Engineer: What is the target, and how far can we trust what is said about it?

Analyst: It is a replication initiation protein from Chryseobacterium, and the chain used may be only one domain of it. Structures and binding outcomes here are all computed predictions, not laboratory measurements.

Engineer: These are the sequences; the binder is an antibody Fv, numbered sequentially along each chain.

Target: MKQKTFSLQELKEILGVENNYSKYSNFKNKILLKSQKDLEMFTDIRFTFKEISENSRRVEKIQFSIHPNTPT

Starting design, VH and VL: VH: EVQLVESGPALVKPTQTLTLTCSFSGFSLSKHGSGISWIRQPPGKALEWLALIYVILGDDYITYSSSLKTRLTISKDTSKSQVVLTMTNMDPVDTATYYCARLLFIFFFSFIGFALWGRGTLVTVSS VL: QPVLTQPPSASGTPGQRVTISCSGSSSNFGRSPVSWYQQVPGTAPKLLIYGNDKRPSGVPDRFSGSKSATSASLAISGLQSEDEADYYCAAIPAGRGGRWVFGGGTKLTVL

This is the structural model for those sequences.
């Protein structure tokens, strides 16, 4: 299990969408939640994530926890 | 320009270990959304997937063909832009052209597939 | 072990439309995205279709793909002599830990 934390801008840059999804709800639904389903279905890993709002009510960072996705 | 080139021995004796190198350029295997796979094809026969190494959020993940898992090891050397496949206990039935291919994702969630292939390298396993 | 079944051969004449099927043995095949590859004899495979029905840049629009719960199909309209090649489907079966499977291949002959 691994944990990694990114600011929203860092994460968007890694994913190649730095100029898209200005509304967080679109980013969450179209990227984060969809990816969570796809990875769990088609790979041997899965992730969970925690939204972090340090100094505002806006989500500023995402903390990922990456787990094995073994059939049980 | 994105390129992949396979290299390794053309002839291997039965029981020996095969080591194949995929040298790549024009992309990074340390960033998200990319992977390198090995796929082989015996002469006149179908493609057979062997192994995959891929990157999610900066970390490497590996999967192997279930039937060949005990004989295969895949690794990468980012500083050399290479991926290496090792296959133990070679047998004449392993005679094939071995390809490396680039796997692409869109973001996390859409596998594109094997978007770019090397030319392949023929490995013959014979006494 | 999941299997992707393709007819071993197909044929057509120039200008015709040809389809090549890819049937999945797994009950979850309907959820697995399929990709298609063209292999001209003596060359490496080339990606034609991904995500069931999407073409990468540079692939002519006479190549198209479709998918149902049990089958995927590659269609080639306006068949040309250079389309003579082997065609492979591939997929990751759902719930199988990211292991790719190729179909057995279809040899397309252009008459």
């Amino acid at each position: 299990m691994k944990q990694k934390t990114f600011s929203l801008q860092e994460l968007k840059e890694i994913l190649g969408v730095e100029n898209n999804y200005s509304k967080y709800s679109n980013f969450k639904n179209k990227i984060l939640l969809k990816s969570q389903k796809d990875l769990e279905m088609f790979t041997d890993i899965r992730f969970t994530f925690k939204e972090i709002s340090e100094n505002s009510r806006r989500v500023e960072k995402i903390q990922f926890s990456i787990h094995p996705n073994t059939p049980t | 320009e994105v390129q992949l080139v396979e290299s390794g021995p053309a002839l291997v004796k039965p029981t020996q270990t095969l080591t194949l190198t995929c040298s790549f350029s024009g992309f990074s295997l340390s960033k998200h959304g990319s992977g390198i796979s090995w796929i082989r094809q015996p002469p006149g026969k179908a493609l057979e997937w062997l192994a995959l190494i891929y990157v999610i959020l900066g970390d490497d993940y590996i999967t192997y063909s279930s039937s060949l898992k005990t004989r295969l090891t895949i690794s990468k050397d980012t500083s050399k832009s290479q991926v290496v496949l090792t296959m133990t206990n070679m047998d004449p039935v392993d005679t094939a052209t071995y390809y490396c291919a680039r796997l692409l994702f869109i973001f996390f969630f859409s596998f594109i597939g094997f978007a770019l292939w090397g030319r392949g390298t023929l490995v013959t396993v014979s006494s | 072990q999941p299997v992707l079944t393709q007819p071993p051969s197909a044929s057509g004449t120039p200008g015709q439309r040809v389809t090549i099927s890819c049937s999945g043995s797994s009950s979850n095949f309907g959820r697995s995205p399929v990709s298609w590859y063209q292999q001209v004899p003596g060359t490496a495979p080339k990606l034609l279709i991904y995500g069931n029905d999407k073409r990468p840049s540079g692939v002519p629009d006479r190549f198209s793909g479709s998918k149902s719960a049990t089958s995927a199909s590659l269609a080639i309209s306006g068949l040309q002599s250079e389309d003579e090649a082997d065609y492979y489907c591939a997929a990751i079966p759902a719930g199988r830990g990211g292991r790719w499977v190729f179909g057995g291949g279809t040899k397309l002959t252009v008459l």

What does the site look like?

Analyst: It is a mostly greasy surface with charges at its edges. In the starting model, VH covers Ile14, Leu15, Ile31 and Phe64, and VH Asp59 pairs with Lys2 and Lys4. VL sits over Met41 and Phe42.

Engineer: Round 1 makes two VL mutations, Arg31Gly in CDR-L1 and Ala94Tyr in CDR-L3. Arg31 lies against the target's Met41, and Ala94 against Met41 and Phe42. How does the variant fare against the working design?

Analyst: It is predicted to fare far worse, so the working design stays. The model finds no reliable placement for either new residue. Tyrosine may be too bulky for alanine's place, but the pair can't be separated.

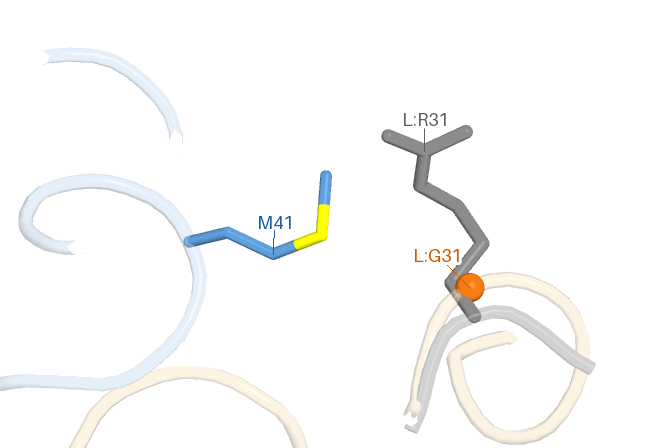
VL Arg31Gly beside the target's Met41, with the old side chain gray, the new one orange and the target blue. In every panel, a dashed line is a polar contact in that particular model; the discussion ignores those that don't recur across predictions.

Engineer: Round 2 combines VH Phe109Asn, in CDR-H3, with VL Arg31Leu. Phe109 rests on Ser35 and Asp38, Arg31 on Met41. Is this a worse binder than the working design?

Analyst: No, it is predicted to bind about the same, and it isn't carried forward. Asn109 only grazes Lys34, Ser35 and Asp38, while Leu31 still covers Met41. Leucine is greasy, which plausibly suits methionine.

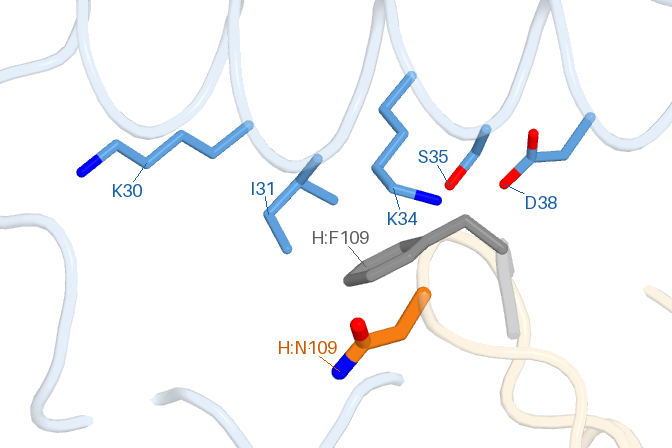
VH Phe109Asn near the target's Lys30, Ile31, Lys34, Ser35 and Asp38.

Engineer: Round 3 has three VH mutations: Gly58Leu in CDR-H2, with Phe105Arg and Phe107Leu in CDR-H3. Gly58 grazes Lys4, Phe105 has no lasting contact, and Phe107 lies on Val17 and Ile31. Does this leave binding intact?

Analyst: Yes, and it is predicted to improve it, so all three mutations enter the working design. Leu58 now covers Ile14 and Arg105 brushes it, while Leu107 holds nothing steadily. The new greasy contact at Ile14 may help, though no variant isolates it.

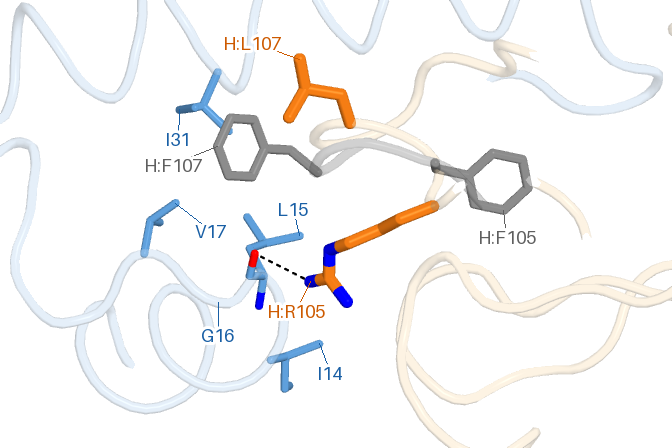
VH Phe107Leu and Phe105Arg near the target's Ile14, Leu15, Gly16, Val17 and Ile31.

Engineer: Round 4 joins VH Phe111Tyr to VL Ala94Gly and Gly97Leu. Phe111 rests on Thr43, Ala94 on Met41 and Phe42, and Gly97 grazes Thr43, Asp44 and Pro71. Would you expect the complex to be destabilised?

Analyst: Yes, strongly, according to the model; the working design stays. The binder shifts on the target. Tyr111 and Gly94 lose steady contact, and Leu97 gains only Thr43. VH Tyr54 loses its hydrogen bond to Asp44, and VL Gly95 its backbone pairing with Met41. Glycine lacks alanine's small greasy side chain, which may contribute.

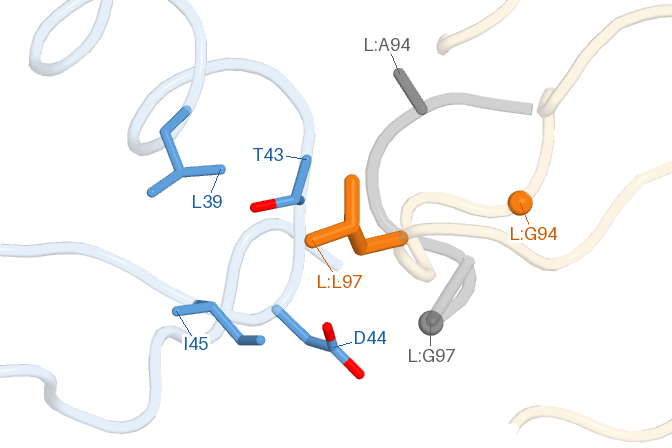
VL Gly97Leu and Ala94Gly near the target's Leu39, Thr43, Asp44 and Ile45, with the old binder laid onto the new pose.

Engineer: Suppose round 5 introduces VH Asp59Glu and Phe109Pro. Asp59 now forms a salt bridge with Lys4, and Phe109 rests on Ser35 and Leu39. What happens to binding?

Analyst: It is predicted to improve, and both mutations are kept. Glu59 forms salt bridges with both Lys2 and Lys4, whereas Pro109 has no steady contact. Glutamate keeps the negative charge on a longer side chain, which may help it hold both lysines.

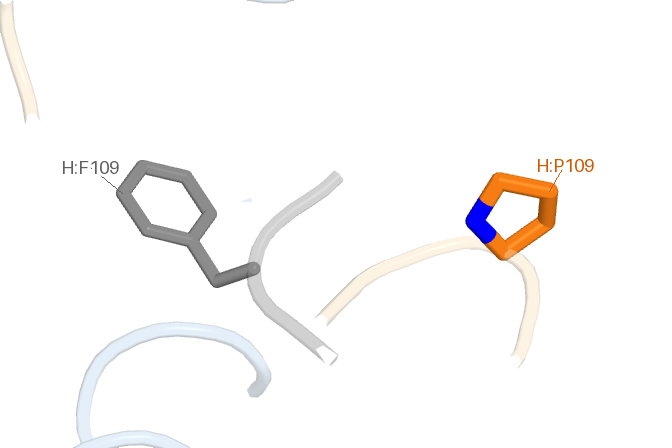
VH Phe109Pro, with the old binder laid onto the new pose and no target residue close enough to be drawn.

Engineer: Round 6 pairs VH His32Tyr, in CDR-H1, with Tyr54Arg, in CDR-H2. His32 covers Ile14 and Leu15; Tyr54 lies on Thr43 and hydrogen-bonds to Asp44. Does the variant show enhanced affinity?

Analyst: No, predicted affinity is greatly diminished, and neither mutation is kept. Tyr32 touches Leu15 and Gly16 and gains a backbone pairing with Ile14. Arg54 forms a salt bridge with Asp44, as its opposite charge allows. VH Ile56 leaves Leu39, but the contacts don't fully explain so large a drop.

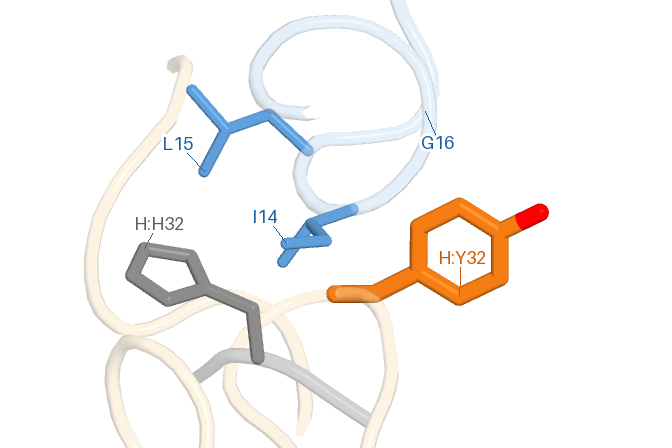
VH His32Tyr near the target's Ile14, Leu15 and Gly16.

Engineer: Round 7 brings VH Ile106Phe with VL Ile92Thr and Gly97Tyr. Ile106 grazes Phe42 and Thr43, Ile92 covers Phe42, and Gly97 grazes Thr43, Asp44 and Pro71. How does it fare?

Analyst: Far worse, by prediction, so the working design is unchanged. The pose shifts. Phe106 finds no steady partner, Thr92 barely reaches Phe42, and Tyr97 lies on Asp44 and Pro71. VH Tyr54 and Thr63 both lose hydrogen bonds to Asp44. Threonine, being more polar than isoleucine, is probably a poorer match for Phe42.

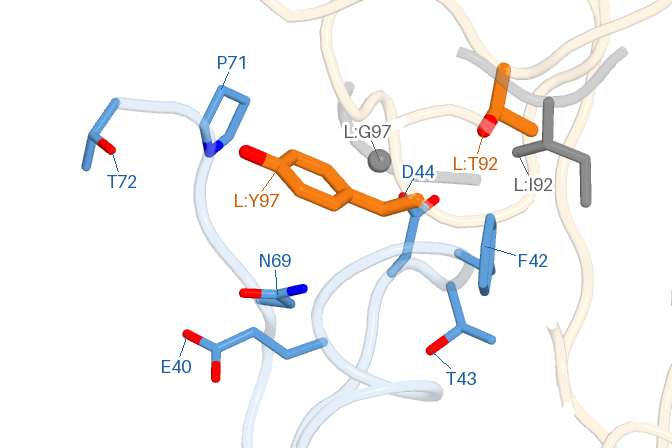
VL Gly97Tyr and Ile92Thr near the target's Glu40, Phe42, Thr43, Asp44, Asn69, Pro71 and Thr72.

Engineer: Round 8 mutates VH Leu58Pro and Phe111Leu. Leu58 covers Ile14, and Phe111 now lies on Phe42. Is the result a worse binder?

Analyst: Yes, it is predicted to bind far worse, and the working design stands. The pose moves again: Pro58 sits on Gln3 and Lys4, Leu111 touches nothing steadily, and His32 leaves Ile14 and Leu15. Losing greasy cover over Ile14 is a likely part of the cost.

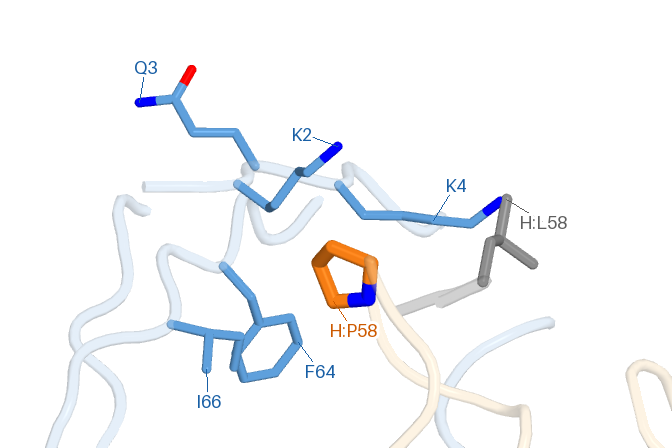
VH Leu58Pro near the target's Lys2, Gln3, Lys4, Phe64 and Ile66, with the old binder laid onto the new pose.

Engineer: Round 9 sets VH Tyr54Met beside VL Ile92Val. Tyr54 touches Thr43 and hydrogen-bonds to Asp44; Ile92 covers Phe42. Is binding left intact?

Analyst: No, the model has it badly impaired, and nothing is carried forward. Met54 makes no steady contact, while Val92 still covers Phe42. Methionine can't replace tyrosine's hydroxyl in bonding to Asp44, so position 54 is the likelier culprit, though not a proven one.

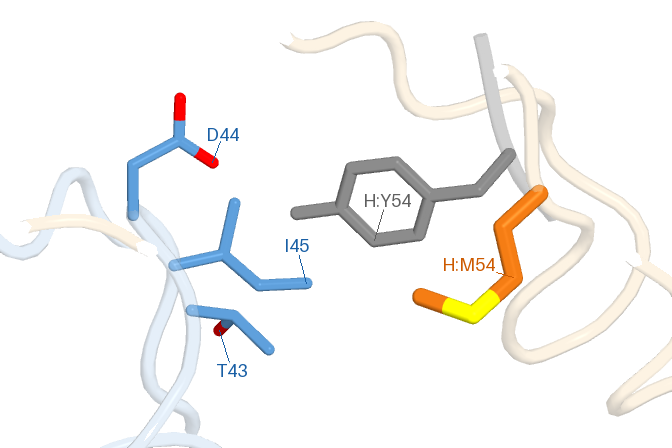
VH Tyr54Met near the target's Thr43, Asp44 and Ile45.

Engineer: Round 10 carries VH Asp60Phe and Phe111Glu. Asp60 grazes Lys2, and Phe111 lies on Phe42. Would this destabilise the complex?

Analyst: No, the complex is predicted to be more stable, and both mutations join the working design. Phe60 has no steady contact, and Glu111 only grazes Lys34. Elsewhere, the Arg105 side chain hydrogen-bonds to the backbone of Leu15, Phe108 reaches Lys34 and Pro109 reaches Asp38. Glu111's negative charge may suit nearby Lys34, but the direct contacts explain little.

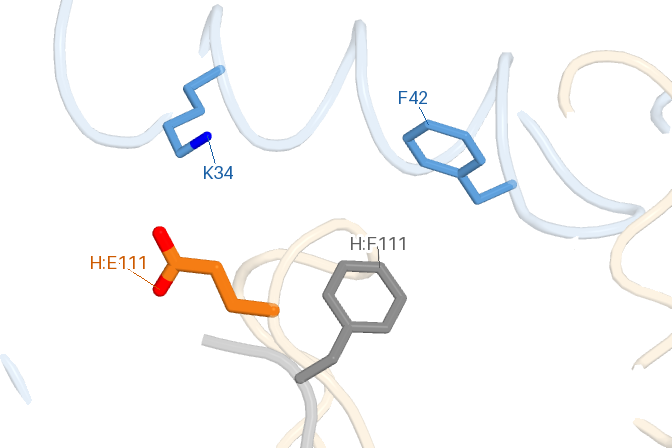
VH Phe111Glu near the target's Lys34 and Phe42.

Engineer: Suppose round 11 introduces VH Leu57Phe and VL Gly98Ser. Leu57 covers Phe64 and Ile66; Gly98 grazes Phe42, Thr43 and Asp44. What follows?

Analyst: Binding would probably weaken a great deal, so the working design stays. Yet Phe57 touches more: Phe6, Leu11, Phe47, Phe64 and Ile66. Ser98 gains a backbone pairing with Phe42. Against that, Tyr54 and Arg105 lose their hydrogen bonds. The larger ring may disturb its surroundings more than its added contacts repay.

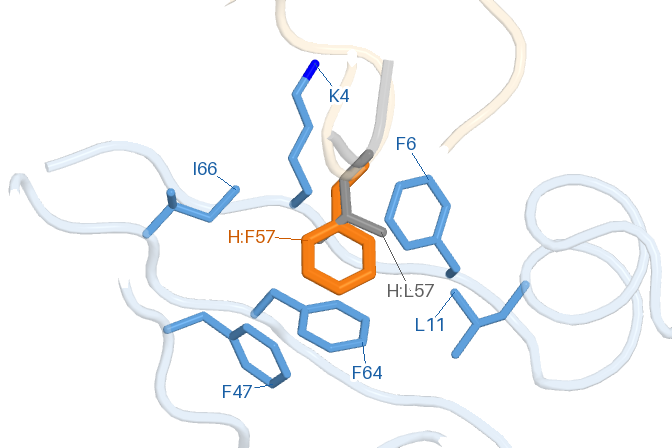
VH Leu57Phe near the target's Lys4, Phe6, Leu11, Phe47, Phe64 and Ile66.

Engineer: Round 12 tries VH Glu59Asp, again with VL Gly98Ser. Glu59 packs against Lys2 and Lys4 and forms salt bridges with both; Gly98 makes the same light contacts as before. Is affinity enhanced?

Analyst: No, it is predicted to be diminished, and neither mutation is kept. Asp59 keeps both salt bridges but loses the packing, consistent with its shorter side chain. The Ser98 side chain hydrogen-bonds to the backbone of Phe42. Tyr54 and Arg105 again lose their hydrogen bonds, so the blame can't be assigned.

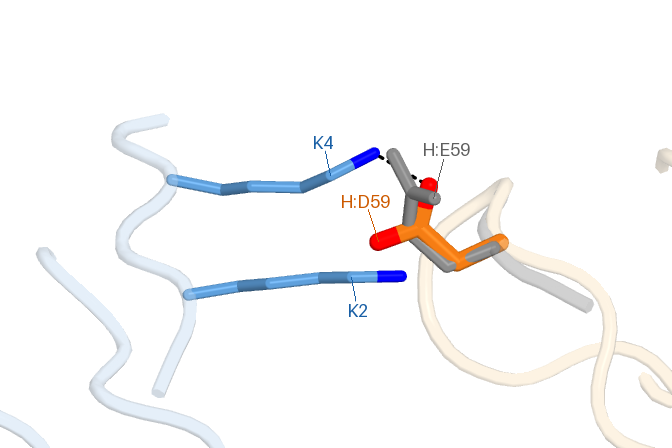
VH Glu59Asp near the target's Lys2 and Lys4.

Engineer: Round 13 combines VH Tyr54Arg and Pro109Tyr. Tyr54 hydrogen-bonds to Asp44, and Pro109 now covers Asp38, Leu39, Phe42 and Thr43. How does this one fare?

Analyst: Worse, by prediction, leaving the working design in place. Arg54 forms a salt bridge with Asp44, and Tyr109 keeps all four of proline's partners. Their own contacts therefore don't explain the loss. Nearby, Phe108 leaves Lys34 and Arg105 drops its bond to Leu15.

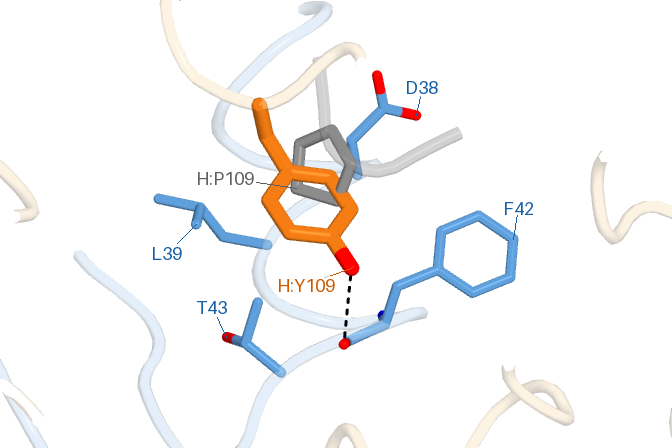
VH Pro109Tyr near the target's Asp38, Leu39, Phe42 and Thr43.

Engineer: Round 14 takes VH Phe108Trp with VL Gly98Leu and Arg99Ser. Phe108 covers Ile31 and Lys34, Gly98 grazes Phe42, Thr43 and Asp44, and Arg99 grazes Pro71. Is it a worse binder?

Analyst: Yes, far worse in the model, and the working design holds. Trp108 keeps its partners and adds Ser35. Leu98 packs on Thr43 and pairs with Phe42 through its backbone; Ser99 touches nothing steadily. Tyr54 and Thr63 lose their hold on Asp44. Leucine's bulk where glycine was may be disruptive, but three mutations are mixed here.

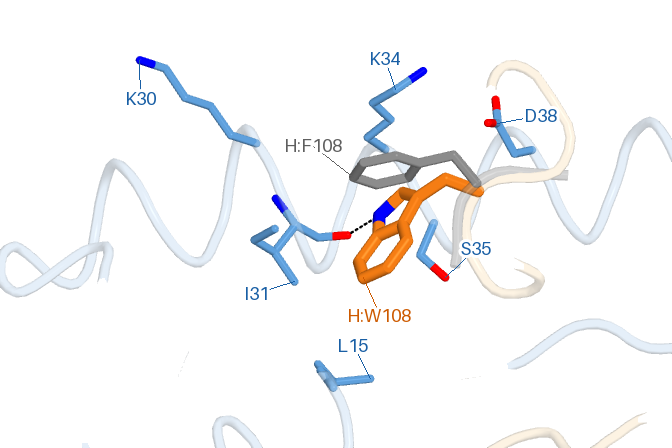
VH Phe108Trp near the target's Leu15, Lys30, Ile31, Lys34, Ser35 and Asp38.

Engineer: Round 15 stays in VL, with Arg96Gln and Gly97His. Arg96 grazes Met41 and Pro71; Gly97 grazes Thr43, Asp44 and Pro71. Does binding survive intact?

Analyst: No, it is predicted to be impaired, and the working design stays. Gln96 has no steady contact. His97 hydrogen-bonds to Asn69 and the backbone of Thr43, and packs on Asp44 and Pro71. But Ala94 leaves Met41, and Gly95 loses its backbone pairing there. The larger residue at 97 may displace these neighbours.

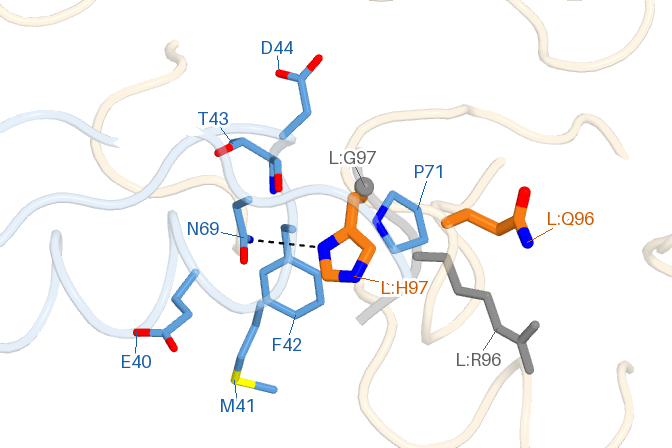
VL Gly97His and Arg96Gln near the target's Glu40, Met41, Phe42, Thr43, Asp44, Asn69 and Pro71.

Engineer: Round 16 puts VH Tyr54Arg together with VL Gly97Ser. Tyr54 hydrogen-bonds to Asp44, and Gly97 makes its usual light contacts. Is the complex likely to be destabilised?

Analyst: Yes, strongly, in the model, so neither mutation is adopted. Arg54 again forms a salt bridge with Asp44, while Ser97 only grazes it. Thr63 no longer packs on Asp44, Arg105 loses its bond to Leu15, and Pro109 leaves Phe42. The added charge pairing apparently doesn't make up for these losses.

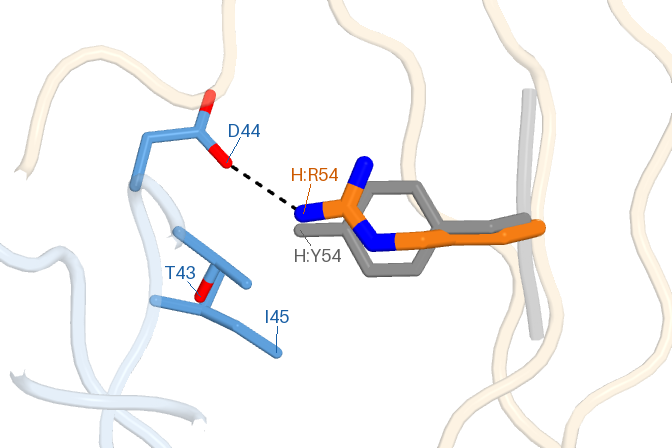
VH Tyr54Arg near the target's Thr43, Asp44 and Ile45.

Engineer: Which design finishes best?

Analyst: The one from round 10, predicted to bind far better than the start. It carries VH Gly58Leu, Asp59Glu, Asp60Phe, Phe105Arg, Phe107Leu, Phe109Pro and Phe111Glu, with VL unchanged.

Final design, VH and VL: VH: EVQLVESGPALVKPTQTLTLTCSFSGFSLSKHGSGISWIRQPPGKALEWLALIYVILLEFYITYSSSLKTRLTISKDTSKSQVVLTMTNMDPVDTATYYCARLLRILFPSEIGFALWGRGTLVTVSS VL: QPVLTQPPSASGTPGQRVTISCSGSSSNFGRSPVSWYQQVPGTAPKLLIYGNDKRPSGVPDRFSGSKSATSASLAISGLQSEDEADYYCAAIPAGRGGRWVFGGGTKLTVL

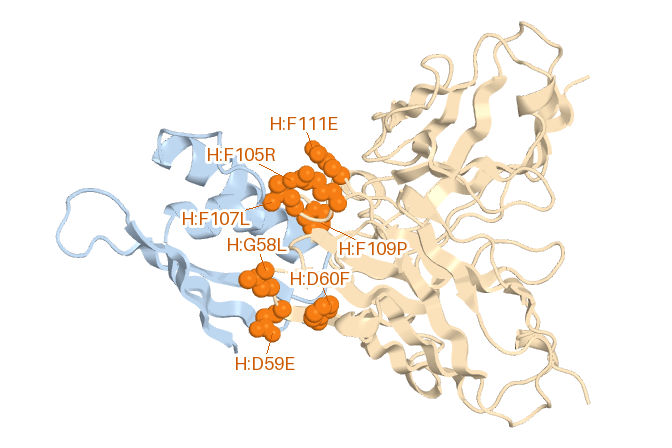
The whole final complex, target pale blue and binder pale orange, with side chains that differ from the start as orange spheres.

Engineer: So what does this target want from a binder?

Analyst: The predictions favor an acid at VH 59, facing Lys2 and Lys4, with glutamate preferred over aspartate, though both comparisons included other mutations. They favor greasy side chains at VH 56, 57, 58 and 61, over Ile14, Leu39, Ile45, Phe64 and Ile66; leucine at 57 looks safer than phenylalanine. At VH 54, tyrosine's hydrogen bond to Asp44 looks worth keeping: arginine and methionine appear only in losing rounds, always with company.

In CDR-H3, Arg105, Leu107, Phe108, Pro109 and Ser110 together span Leu15 to Thr43. Glutamate at 111 came with a gain, tyrosine and leucine there with losses, none tested alone.

On VL, the predictions favor modest greasy residues at 33, 92 and 94 against Met41 and Phe42, and glycine at 97 and 98, where every replacement tried came in a losing round. The main thing to avoid is judging a mutation by its own new contacts: several gained some while the predicted binding fell.